# Side-chain changes in an antibody Fv against a copper chaperone

The target is a copper chaperone from Actinomycetes.

Target sequence: MDTLVLRVSGMSCGGCEQRIGAVLRRVEGVREVAADHTTGAVRVHVGSALLDRGVLAERLESAGYEVVEGTGR

Starting Fv, numbered sequentially along each chain: VH: QVQLVESGGGVVRPGRSLRLSCAASGFTFSESGMNWVRQAPGKGLEWVAYIFKSGNKKYYRDSVKGRFTISRDDSKNTLYLQMNSLRTEDTAVYYCARSVQPQSPDSPYMGFGLVWGLGTTVTVSS VL: DIVMTQSPLSLSVTPGEPASISCRSSQSLSEGDIPLDLDWYLQKPGHSPQLLIYLVSNRASGVPDRFSGSGSGTEYTLKISRVEAEDVGVYYCMQSLYFPLTFGQGTKLEIK

Structure prediction before any mutation:
């Protein structure tokens, strides 16, 4: 089980954390999502499938959350 | 006191270009994602493009990709739409629209509402 | 793309009577009990659209309490408990869950 971490801008409140979770759980292979609006961190626990970080970033950006440059994990 | 005032519309022949501008005031422009939305005469609303507050990422409806470019100049509080290779089906009122979080500071709402400008008319005809 | 379908497309209402407008989405706009982005706009004749309802059921600032929104999944409703003359115009639902943002076709409300 892998954990992917992305950082986003546009996550301004706890409600955004819930929305990000909802949006990402629609992606096949996503098990759990933990978003923190104070840091902009989005941690995604994926199943055994090798879910591409780029797929998660595209989904977040299409939902209005820009993924900012950060660690490649 | 949010104000969005579009300009640059006009009458042009197919294949020509126009550049629309949207002057913004009454809010921190650099912290808002911005949209263009259009409405053909007698028709409904049609989203055209979005630009993130950073200016680095942009989204377009399929029918305008490669022809239209959304951009922003935060030093001038101005949003732009460069429209190239105009077609008759691009004829519409073009609205600038600010993406906002809901206006309830006591409640963490998740949605993005739109606050609309006055519109500028683009007519593409031969 | 998420397709938004409104019904009816035209509505004629006696002042003081209720009105109801439906909006159906081609994909669910909710996650369990969490509502996702469904908004309602009113475009009065000769004016720009204005936000009425956001996040399914929340009234925007200054919107009278005779307007209410509800729904979940793929089905959403805007209700006006007592239509007034100032309510005439075209009503649009919009999803802002994913780009491209998409609108319903609009519902024209008239006073008869």
């Amino acid at each position: 089980m892998d954990t992917l971490v992305l950082r986003v801008s546009g996550m301004s409140c706890g409600g955004c954390e819930q929305r990000i979770g909802a949006v990402l759980r629609r992606v096949e292979g996503v098990r759990e999502v933990a978003a923190d609006h104070t840091t902009g961190a989005v941690r995604v626990h994926v199943g055994s499938a090798l879910l591409d970080r780029g797929v998660l970033a595209e989904r977040l950006e299409s939902a209005g959350y820009e993924v900012v440059e950060g660690t490649g994990r | 006191q949010v104000q969005l005032v579009e300009s640059g519309g006009g009458v042009v022949r197919p294949g020509r270009s126009l550049r629309l501008s949207c002057a913004a005031s009454g809010f921190t422009f650099s912290e808002s994602g911005m949209n263009w939305v259009r409405q053909a005469p007698g028709k409904g609303l049609e989203w055209v493009a979005y630009i993130f507050k950073s200016g680095n990422k942009k989204y377009y409806r399929d029918s305008v990709k490669g022809r239209f470019t959304i951009s922003r100049d935060d030093s001038k509080n101005t949003l732009y739409l460069q429209m190239n290779s105009l077609r008759t089906e691009d004829t519409a009122v073009y609205y600038c629209a600010r993406s906002v979080q809901p206006q309830s500071p006591d409640s963490p709402y998740m949605g993005f509402g739109l606050v609309w400008g006055l519109g500028t008319t683009v007519t593409v005809s031969s | 793309d998420i397709v938004m379908t409104q019904s009816p497309l035209s509505l004629s209402v006696t002042p003081g009577e209720p009105a109801s407008i439906s909006c159906r989405s081609s994909q669910s706009l909710s996650e369990g009990d969490i509502p996702l982005d469904l908004d309602w706009y009113l475009q009065k004749p000769g004016h720009s659209p204005q936000l009425l309802i956001y996040l399914v059921s929340n009234r925007a600032s200054g919107v009278p309490d005779r307007f209410s929104g509800s729904g979940s999944g793929t089905e959403y409703t805007l209700k006006i408990s007592r239509v007034e003359a100032e309510d005439v115009g075209v009503y649009y639902c919009m999803q802002s869950l994913y780009f491209p943002l998409t609108f319903g076709q609009g519902t024209k409300l008239e006073i008869k």

Every structure and effect reported here comes from a computational prediction, and none is measured.

## CDR-H2 and accompanying loop positions

Engineered into the starting Fv, which is the first reference, VH F52Y + VL Y98E greatly loosens predicted binding. In the reference, VH F52 lies against target E61, G64, Y65 and E66, while VL Y98 contacts target V23, R59 and A63 and hydrogen-bonds to R59. The mutant cannot be placed reliably on the target, so its contacts are unknown. The added hydroxyl may crowd the VH site, but the two changes are not separated.

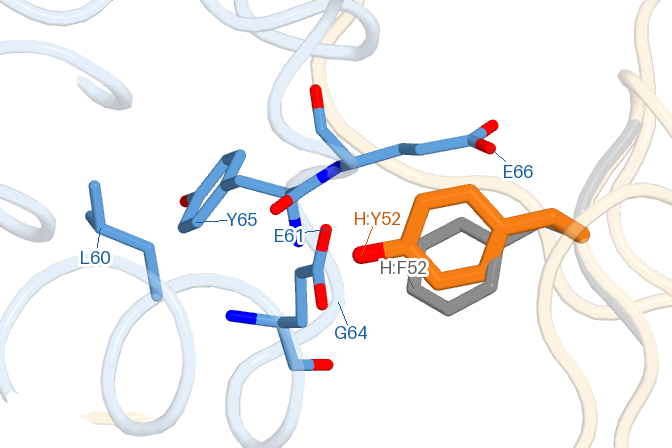
VH F52Y overlaid on the reference pose near target E61, G64, Y65 and E66, with the old side chain gray, the new one orange and target residues blue. Each close-up shows one of several predicted models, with close polar atoms joined by dashes; the text follows the consensus of the predictions, so the two can differ.

The effect of VH F52Y + VH Y59N is a large reduction in modelled target engagement. VH Y59 normally rests on target E61 and S62 and hydrogen-bonds to the S62 backbone. Asparagine is probably too short to cover that helical surface, although no dependable complex is obtained and VH F52Y may share the cost.

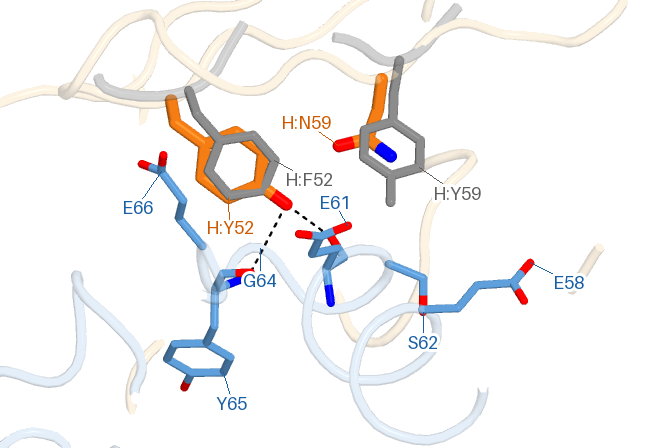
VH F52Y + VH Y59N with target E58, E61, S62, G64, Y65 and E66.

Predicted affinity for VH S54Y + VH Q101D declines steeply. In the reference, the small hydroxyl side chain of VH S54 hydrogen-bonds to target E66, and VH Q101 only grazes target G10, S12 and C16. The mutant's position is uncertain. A tyrosine may not fit where serine does, and aspartate may pay a penalty for bringing charge near uncharged residues.

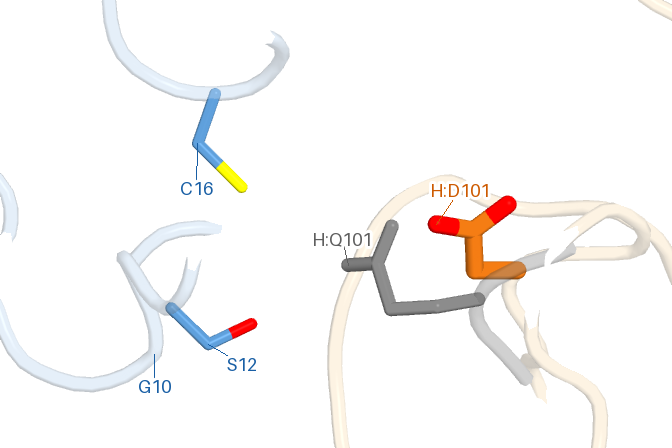
VH Q101D with target G10, S12 and C16.

The model suggests that VH Y59N + VL L36Q hinders recognition of the target, and it offers no reliable arrangement of the complex. The changes remove the VH ring that covers target E61 and S62 and the VL leucine that meets target A22. Both replacements are polar amides, so a loss of nonpolar packing is a plausible cause.

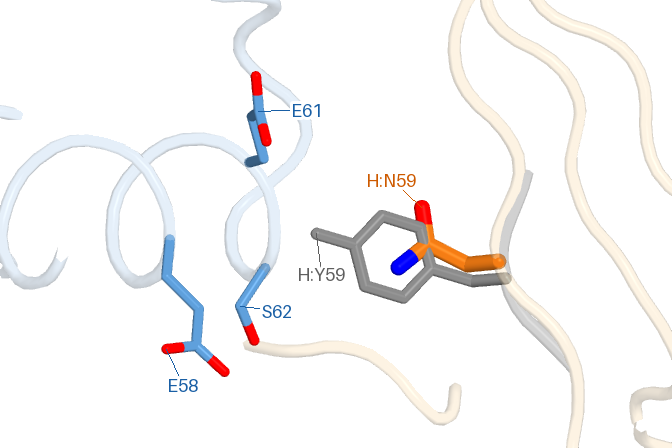
VH Y59N with target E58, E61 and S62.

The VH Y59W + VH Y109D mutant is expected to bind about as strongly as the reference, and is not carried forward. VH W59 still covers target E61 and S62 but lacks the hydrogen bond to the S62 backbone. VH position 109 has no stable contact before or after. Elsewhere, VH Q103 gains contact with target C13, and VL F99 with target G64. Set beside the asparagine mutants, this suggests that an aromatic surface at VH 59 matters more than the hydroxyl.

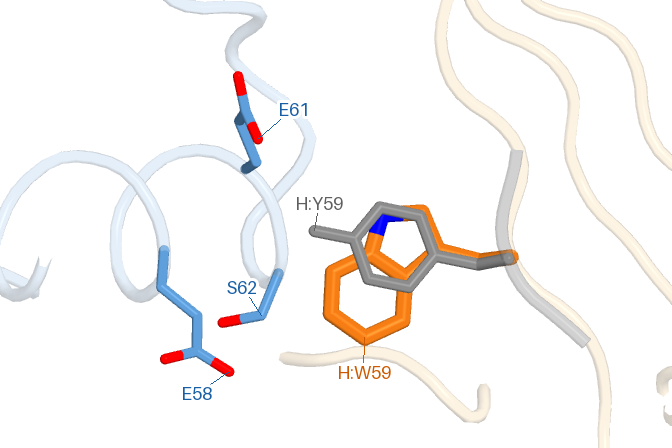
VH Y59W with target E58, E61 and S62.

## CDR-L1 and the target arginines

Introduced into the reference, VL L29F + VL E31D loosens predicted binding. VL L29 only skims target R26, whereas VL E31 lies over target A22 and forms a salt bridge with R25. Aspartate keeps the charge but is one methylene shorter, which may strain that bridge. Without a trustworthy model of the mutant complex, disturbance of the loop by phenylalanine is also possible.

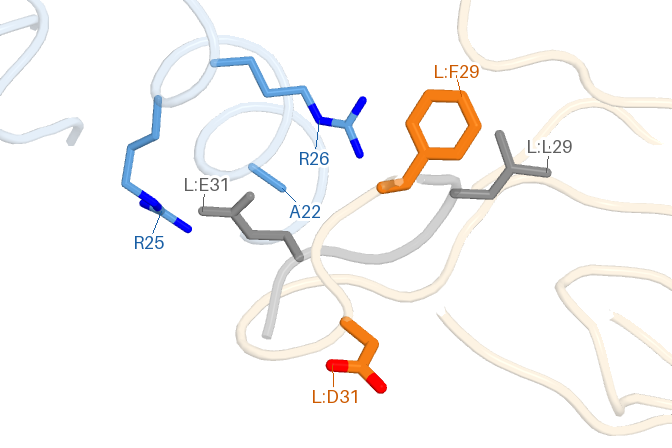
VL L29F + VL E31D overlaid on the reference pose near target A22, R25 and R26.

With VL L29W + VL D37Y, computed target engagement is sharply reduced. VL D37 sits against target R19 in the reference and pairs with its positive charge, a salt bridge that tyrosine cannot form. Tryptophan also adds considerable bulk at VL 29, near target R26. The mutant has no well-defined placement, and either change could be responsible.

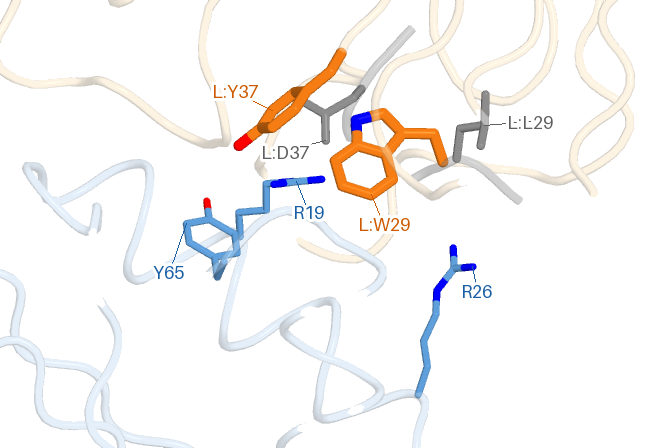
VL L29W + VL D37Y with target R19, R26 and Y65.

## Around target E61 and E66

Predicted affinity for VH F52Y + VL Y98F falls far below that of the reference. The pair adds a hydroxyl to the VH ring beside target G64 and Y65 and removes one from the VL residue that hydrogen-bonds to target R59. No reliable complex emerges. All three mutants containing VH F52Y fare very poorly, which points to a snug site for phenylalanine, although that change is never tested alone.

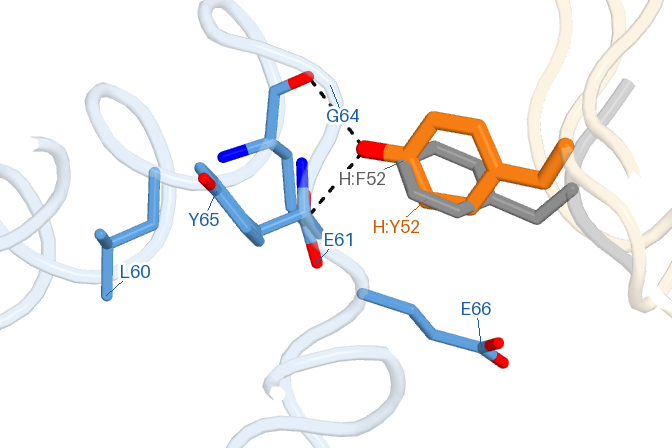
VH F52Y with target L60, E61, G64, Y65 and E66.

Modelling suggests that VH K57Y + VL I34Q severely hinders recognition. In the reference, VH K57 lies along target E61 and forms a salt bridge with it, while VL I34 makes only glancing contact with target R25. The new contacts cannot be assigned, but the lysine has the more substantial interaction to lose.

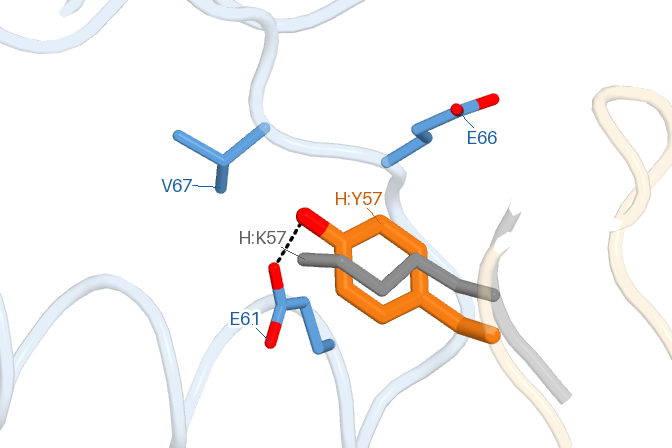
VH K57Y with target E61, E66 and V67.

The single mutant VH K57Y is predicted to bind far less strongly than the reference. It too lacks a dependable placement, so this change is sufficient for a large loss without VL I34Q. A flexible, positive side chain suits the acidic surface formed by target E61 and E66, and a rigid, neutral ring probably cannot replace it.

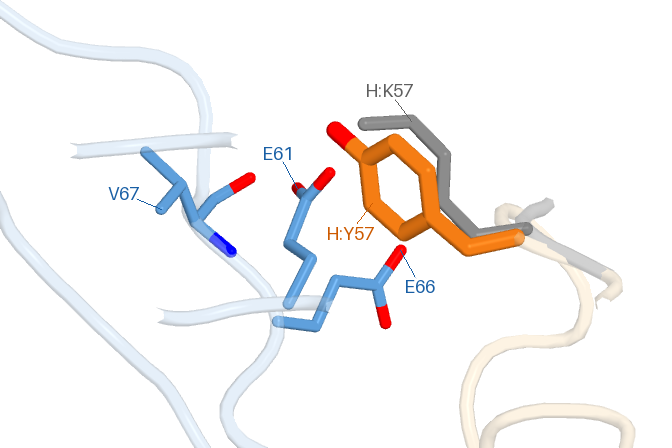
VH K57Y overlaid on the reference pose near target E61, E66 and V67.

Built into the reference, VH F52R + VH Q101N greatly weakens modelled binding and leaves the geometry of the complex unresolved. Arginine could in principle pair with target E61 or E66, but it gives up the phenyl ring that also covers target G64 and Y65. Shape may therefore matter more than charge at VH 52, though the shorter amide at VH 101, near target S12, may contribute.

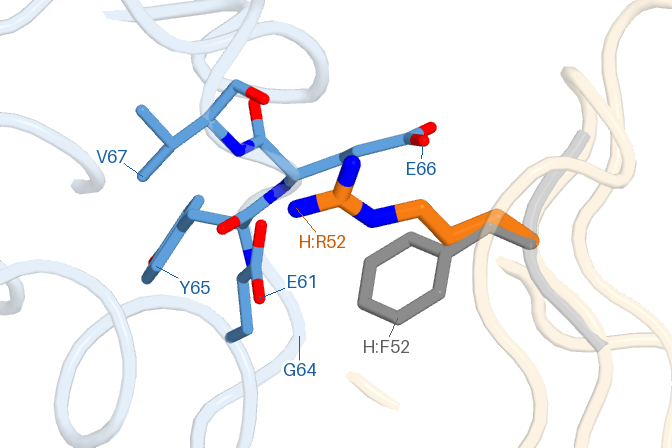
VH F52R overlaid on the reference pose near target E61, G64, Y65, E66 and V67.

## CDR-H3 and the VL loops

The effect of VH M110V + VL Y98L is improved predicted engagement, and this mutant becomes the reference. VH M110 spans target G15, C16 and R19, whereas valine contacts only G15. VL L98 rests on target S62 and A63, giving up the tyrosine's contacts with V23 and R59, including the hydrogen bond. VL F99 gains contact with target G64. The smaller nonpolar side chains may let the loops settle more comfortably against the target helices, but neither change can be credited alone.

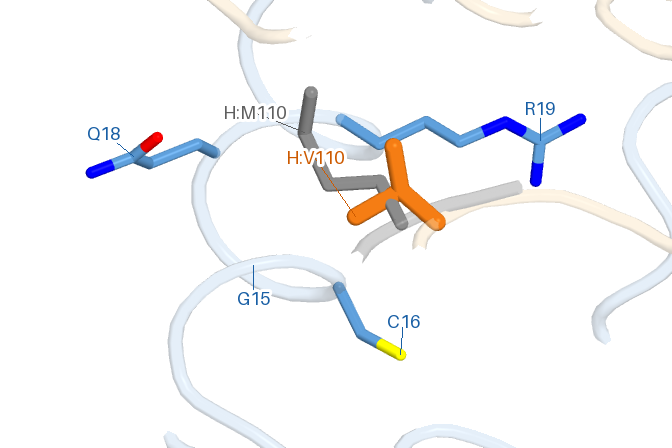
VH M110V with target G15, C16, Q18 and R19.

Computed affinity for VH F112A + VL I34G declines from the new reference. VH F112 lies against target G64, and alanine keeps no stable contact. VL 34 remains peripheral, brushing target Q18 as isoleucine and Q18 and A22 as glycine, while VL P35 gains contact with target R19. The loss could reflect the space left by the ring, a more flexible CDR-L1, or both.

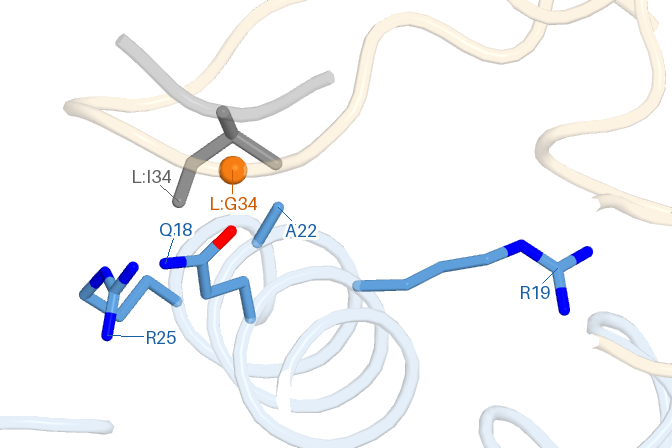
VL I34G with target Q18, R19, A22 and R25.

The model indicates that VH Q101E hinders recognition. In the current reference, VH Q101 hydrogen-bonds to target S12. Glutamate loses that bond and only grazes target G64. Because the two side chains are nearly the same size, this single change suggests that the site prefers a neutral amide, which can donate a hydrogen bond, to a carboxylate, which cannot.

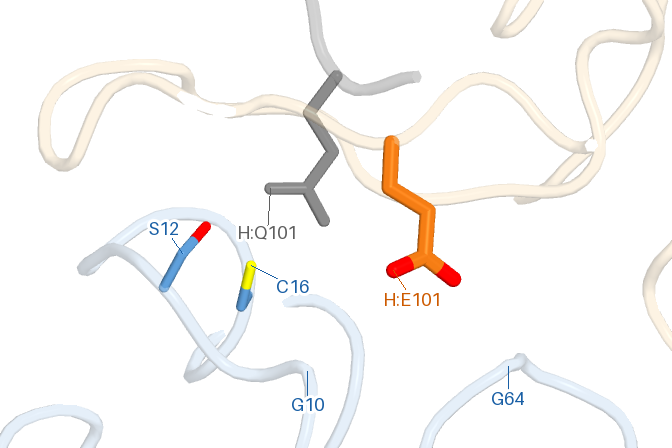
VH Q101E with target G10, S12, C16 and G64.

The VH P102L mutant is expected to bind more strongly, and it becomes the reference. Neither proline nor leucine makes a lasting contact with the target, and both VH F112 and VL F99 lose their contact with target G64. The contacts therefore do not explain the gain. Releasing proline's backbone constraint may allow CDR-H3 a more favorable shape.

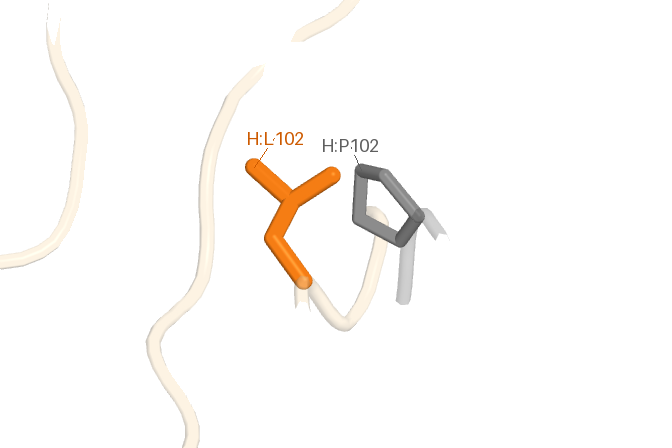
VH P102L, with no target residue near enough to be drawn.

Placed in this reference, VL S30E + VL L36E greatly loosens predicted binding. The backbone hydrogen bond from VL 30 to target R26 gives way to a marginal contact, and VL E36 loses the leucine's hold on target A22. VL I34 now lies against target Q18 and A22, while VL L97 leaves target V23. Although this target helix is rich in arginine, neither glutamate forms a salt bridge, so the added charge seems to displace useful contacts without replacing them.

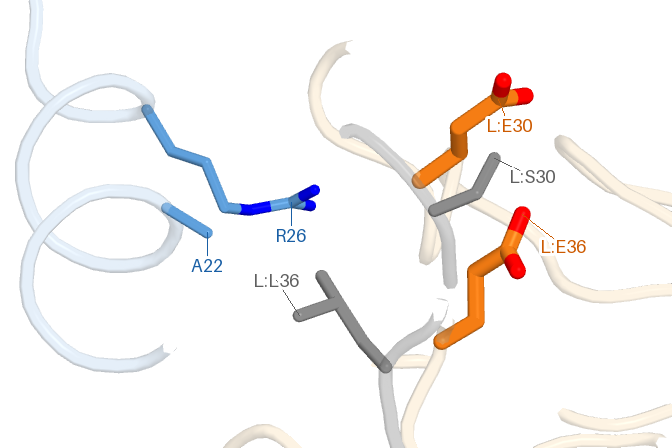
VL S30E + VL L36E with target A22 and R26.

With VH P108G + VH Y109F, modelled engagement improves, and both changes are kept. VH 108 stays at the margin, near target G14 and G15 as proline and G15 and Q18 as glycine. VH F109 retains the contact with target Q18 that tyrosine makes in the reference. New hydrogen bonds join VH K57 to the target V67 backbone, VH Y59 to target E61, and the VH V110 backbone to target R19. Meanwhile, the backbones of VL S96 and L97 release target R19, and VL L36 leaves target A22. Glycine's flexibility may permit this rearrangement, but its effect is not separated from that of the lost hydroxyl.

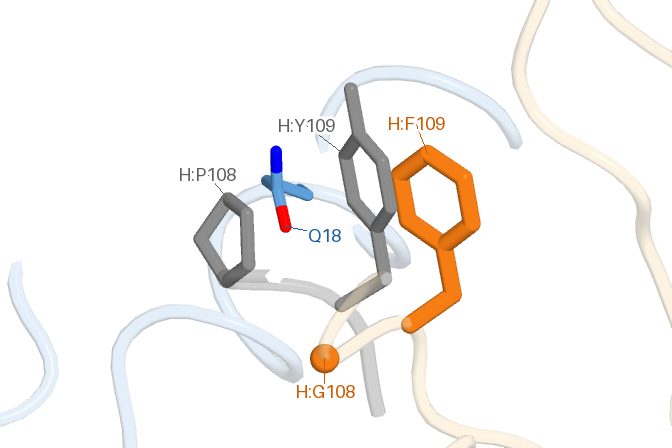
VH P108G + VH Y109F with target Q18.

## The interface as a whole

The best design of the series carries VH P102L + VH P108G + VH Y109F + VH M110V + VL Y98L. Its predicted binding is far better than that of the starting Fv, and its interface is modelled with confidence.

Final Fv: VH: QVQLVESGGGVVRPGRSLRLSCAASGFTFSESGMNWVRQAPGKGLEWVAYIFKSGNKKYYRDSVKGRFTISRDDSKNTLYLQMNSLRTEDTAVYYCARSVQLQSPDSGFVGFGLVWGLGTTVTVSS VL: DIVMTQSPLSLSVTPGEPASISCRSSQSLSEGDIPLDLDWYLQKPGHSPQLLIYLVSNRASGVPDRFSGSGSGTEYTLKISRVEAEDVGVYYCMQSLLFPLTFGQGTKLEIK

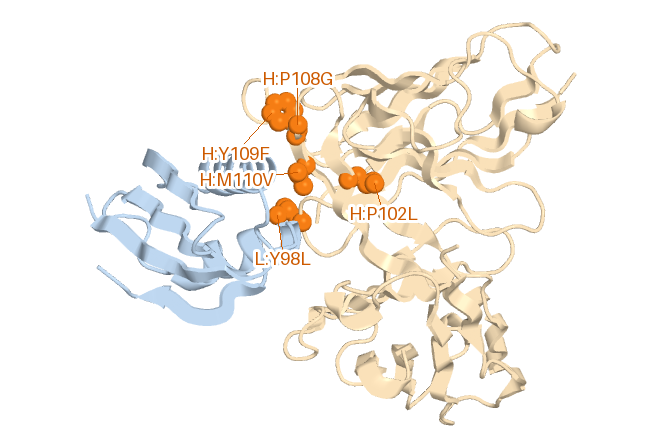
The final complex, with the target pale blue, the Fv pale orange and the side chains that differ from the start as orange spheres.

On the acidic surface around target E61 and E66, the predictions favor phenylalanine at VH 52, a small hydrogen-bonding residue at VH 54, lysine at VH 57 and an aromatic ring at VH 59. Of these, only the lysine is tested by a single change. Nearby, the favored design places VL L98 against target R59 and VL F99 against target S62.

Along the arginine-rich target helix, they favor acids at particular positions, with VL E31 paired to target R25 and VL D37 to target R19. The backbones of VL S28 and S30 hold target R26, and nonpolar VL I34 and L36 cover target A22 and R26, respectively.

In CDR-H3, they favor glutamine at VH 101 for target S12, an aromatic ring at VH 109 for target Q18, compact valine at VH 110 for target G15, and phenylalanine at VH 112 for target R19 and G64. Leucine is preferred to proline at VH 102, as is glycine at VH 108 when accompanied by VH F109.

The clearest changes to avoid are tyrosine in place of VH K57 and an acid at VH 101. With less certainty, because the changes come in pairs, the predictions also disfavor tyrosine or arginine at VH 52, loss of the rings at VH 59 and 112, changes to the two salt-bridging VL acids, and extra acids at VL 30 and 36.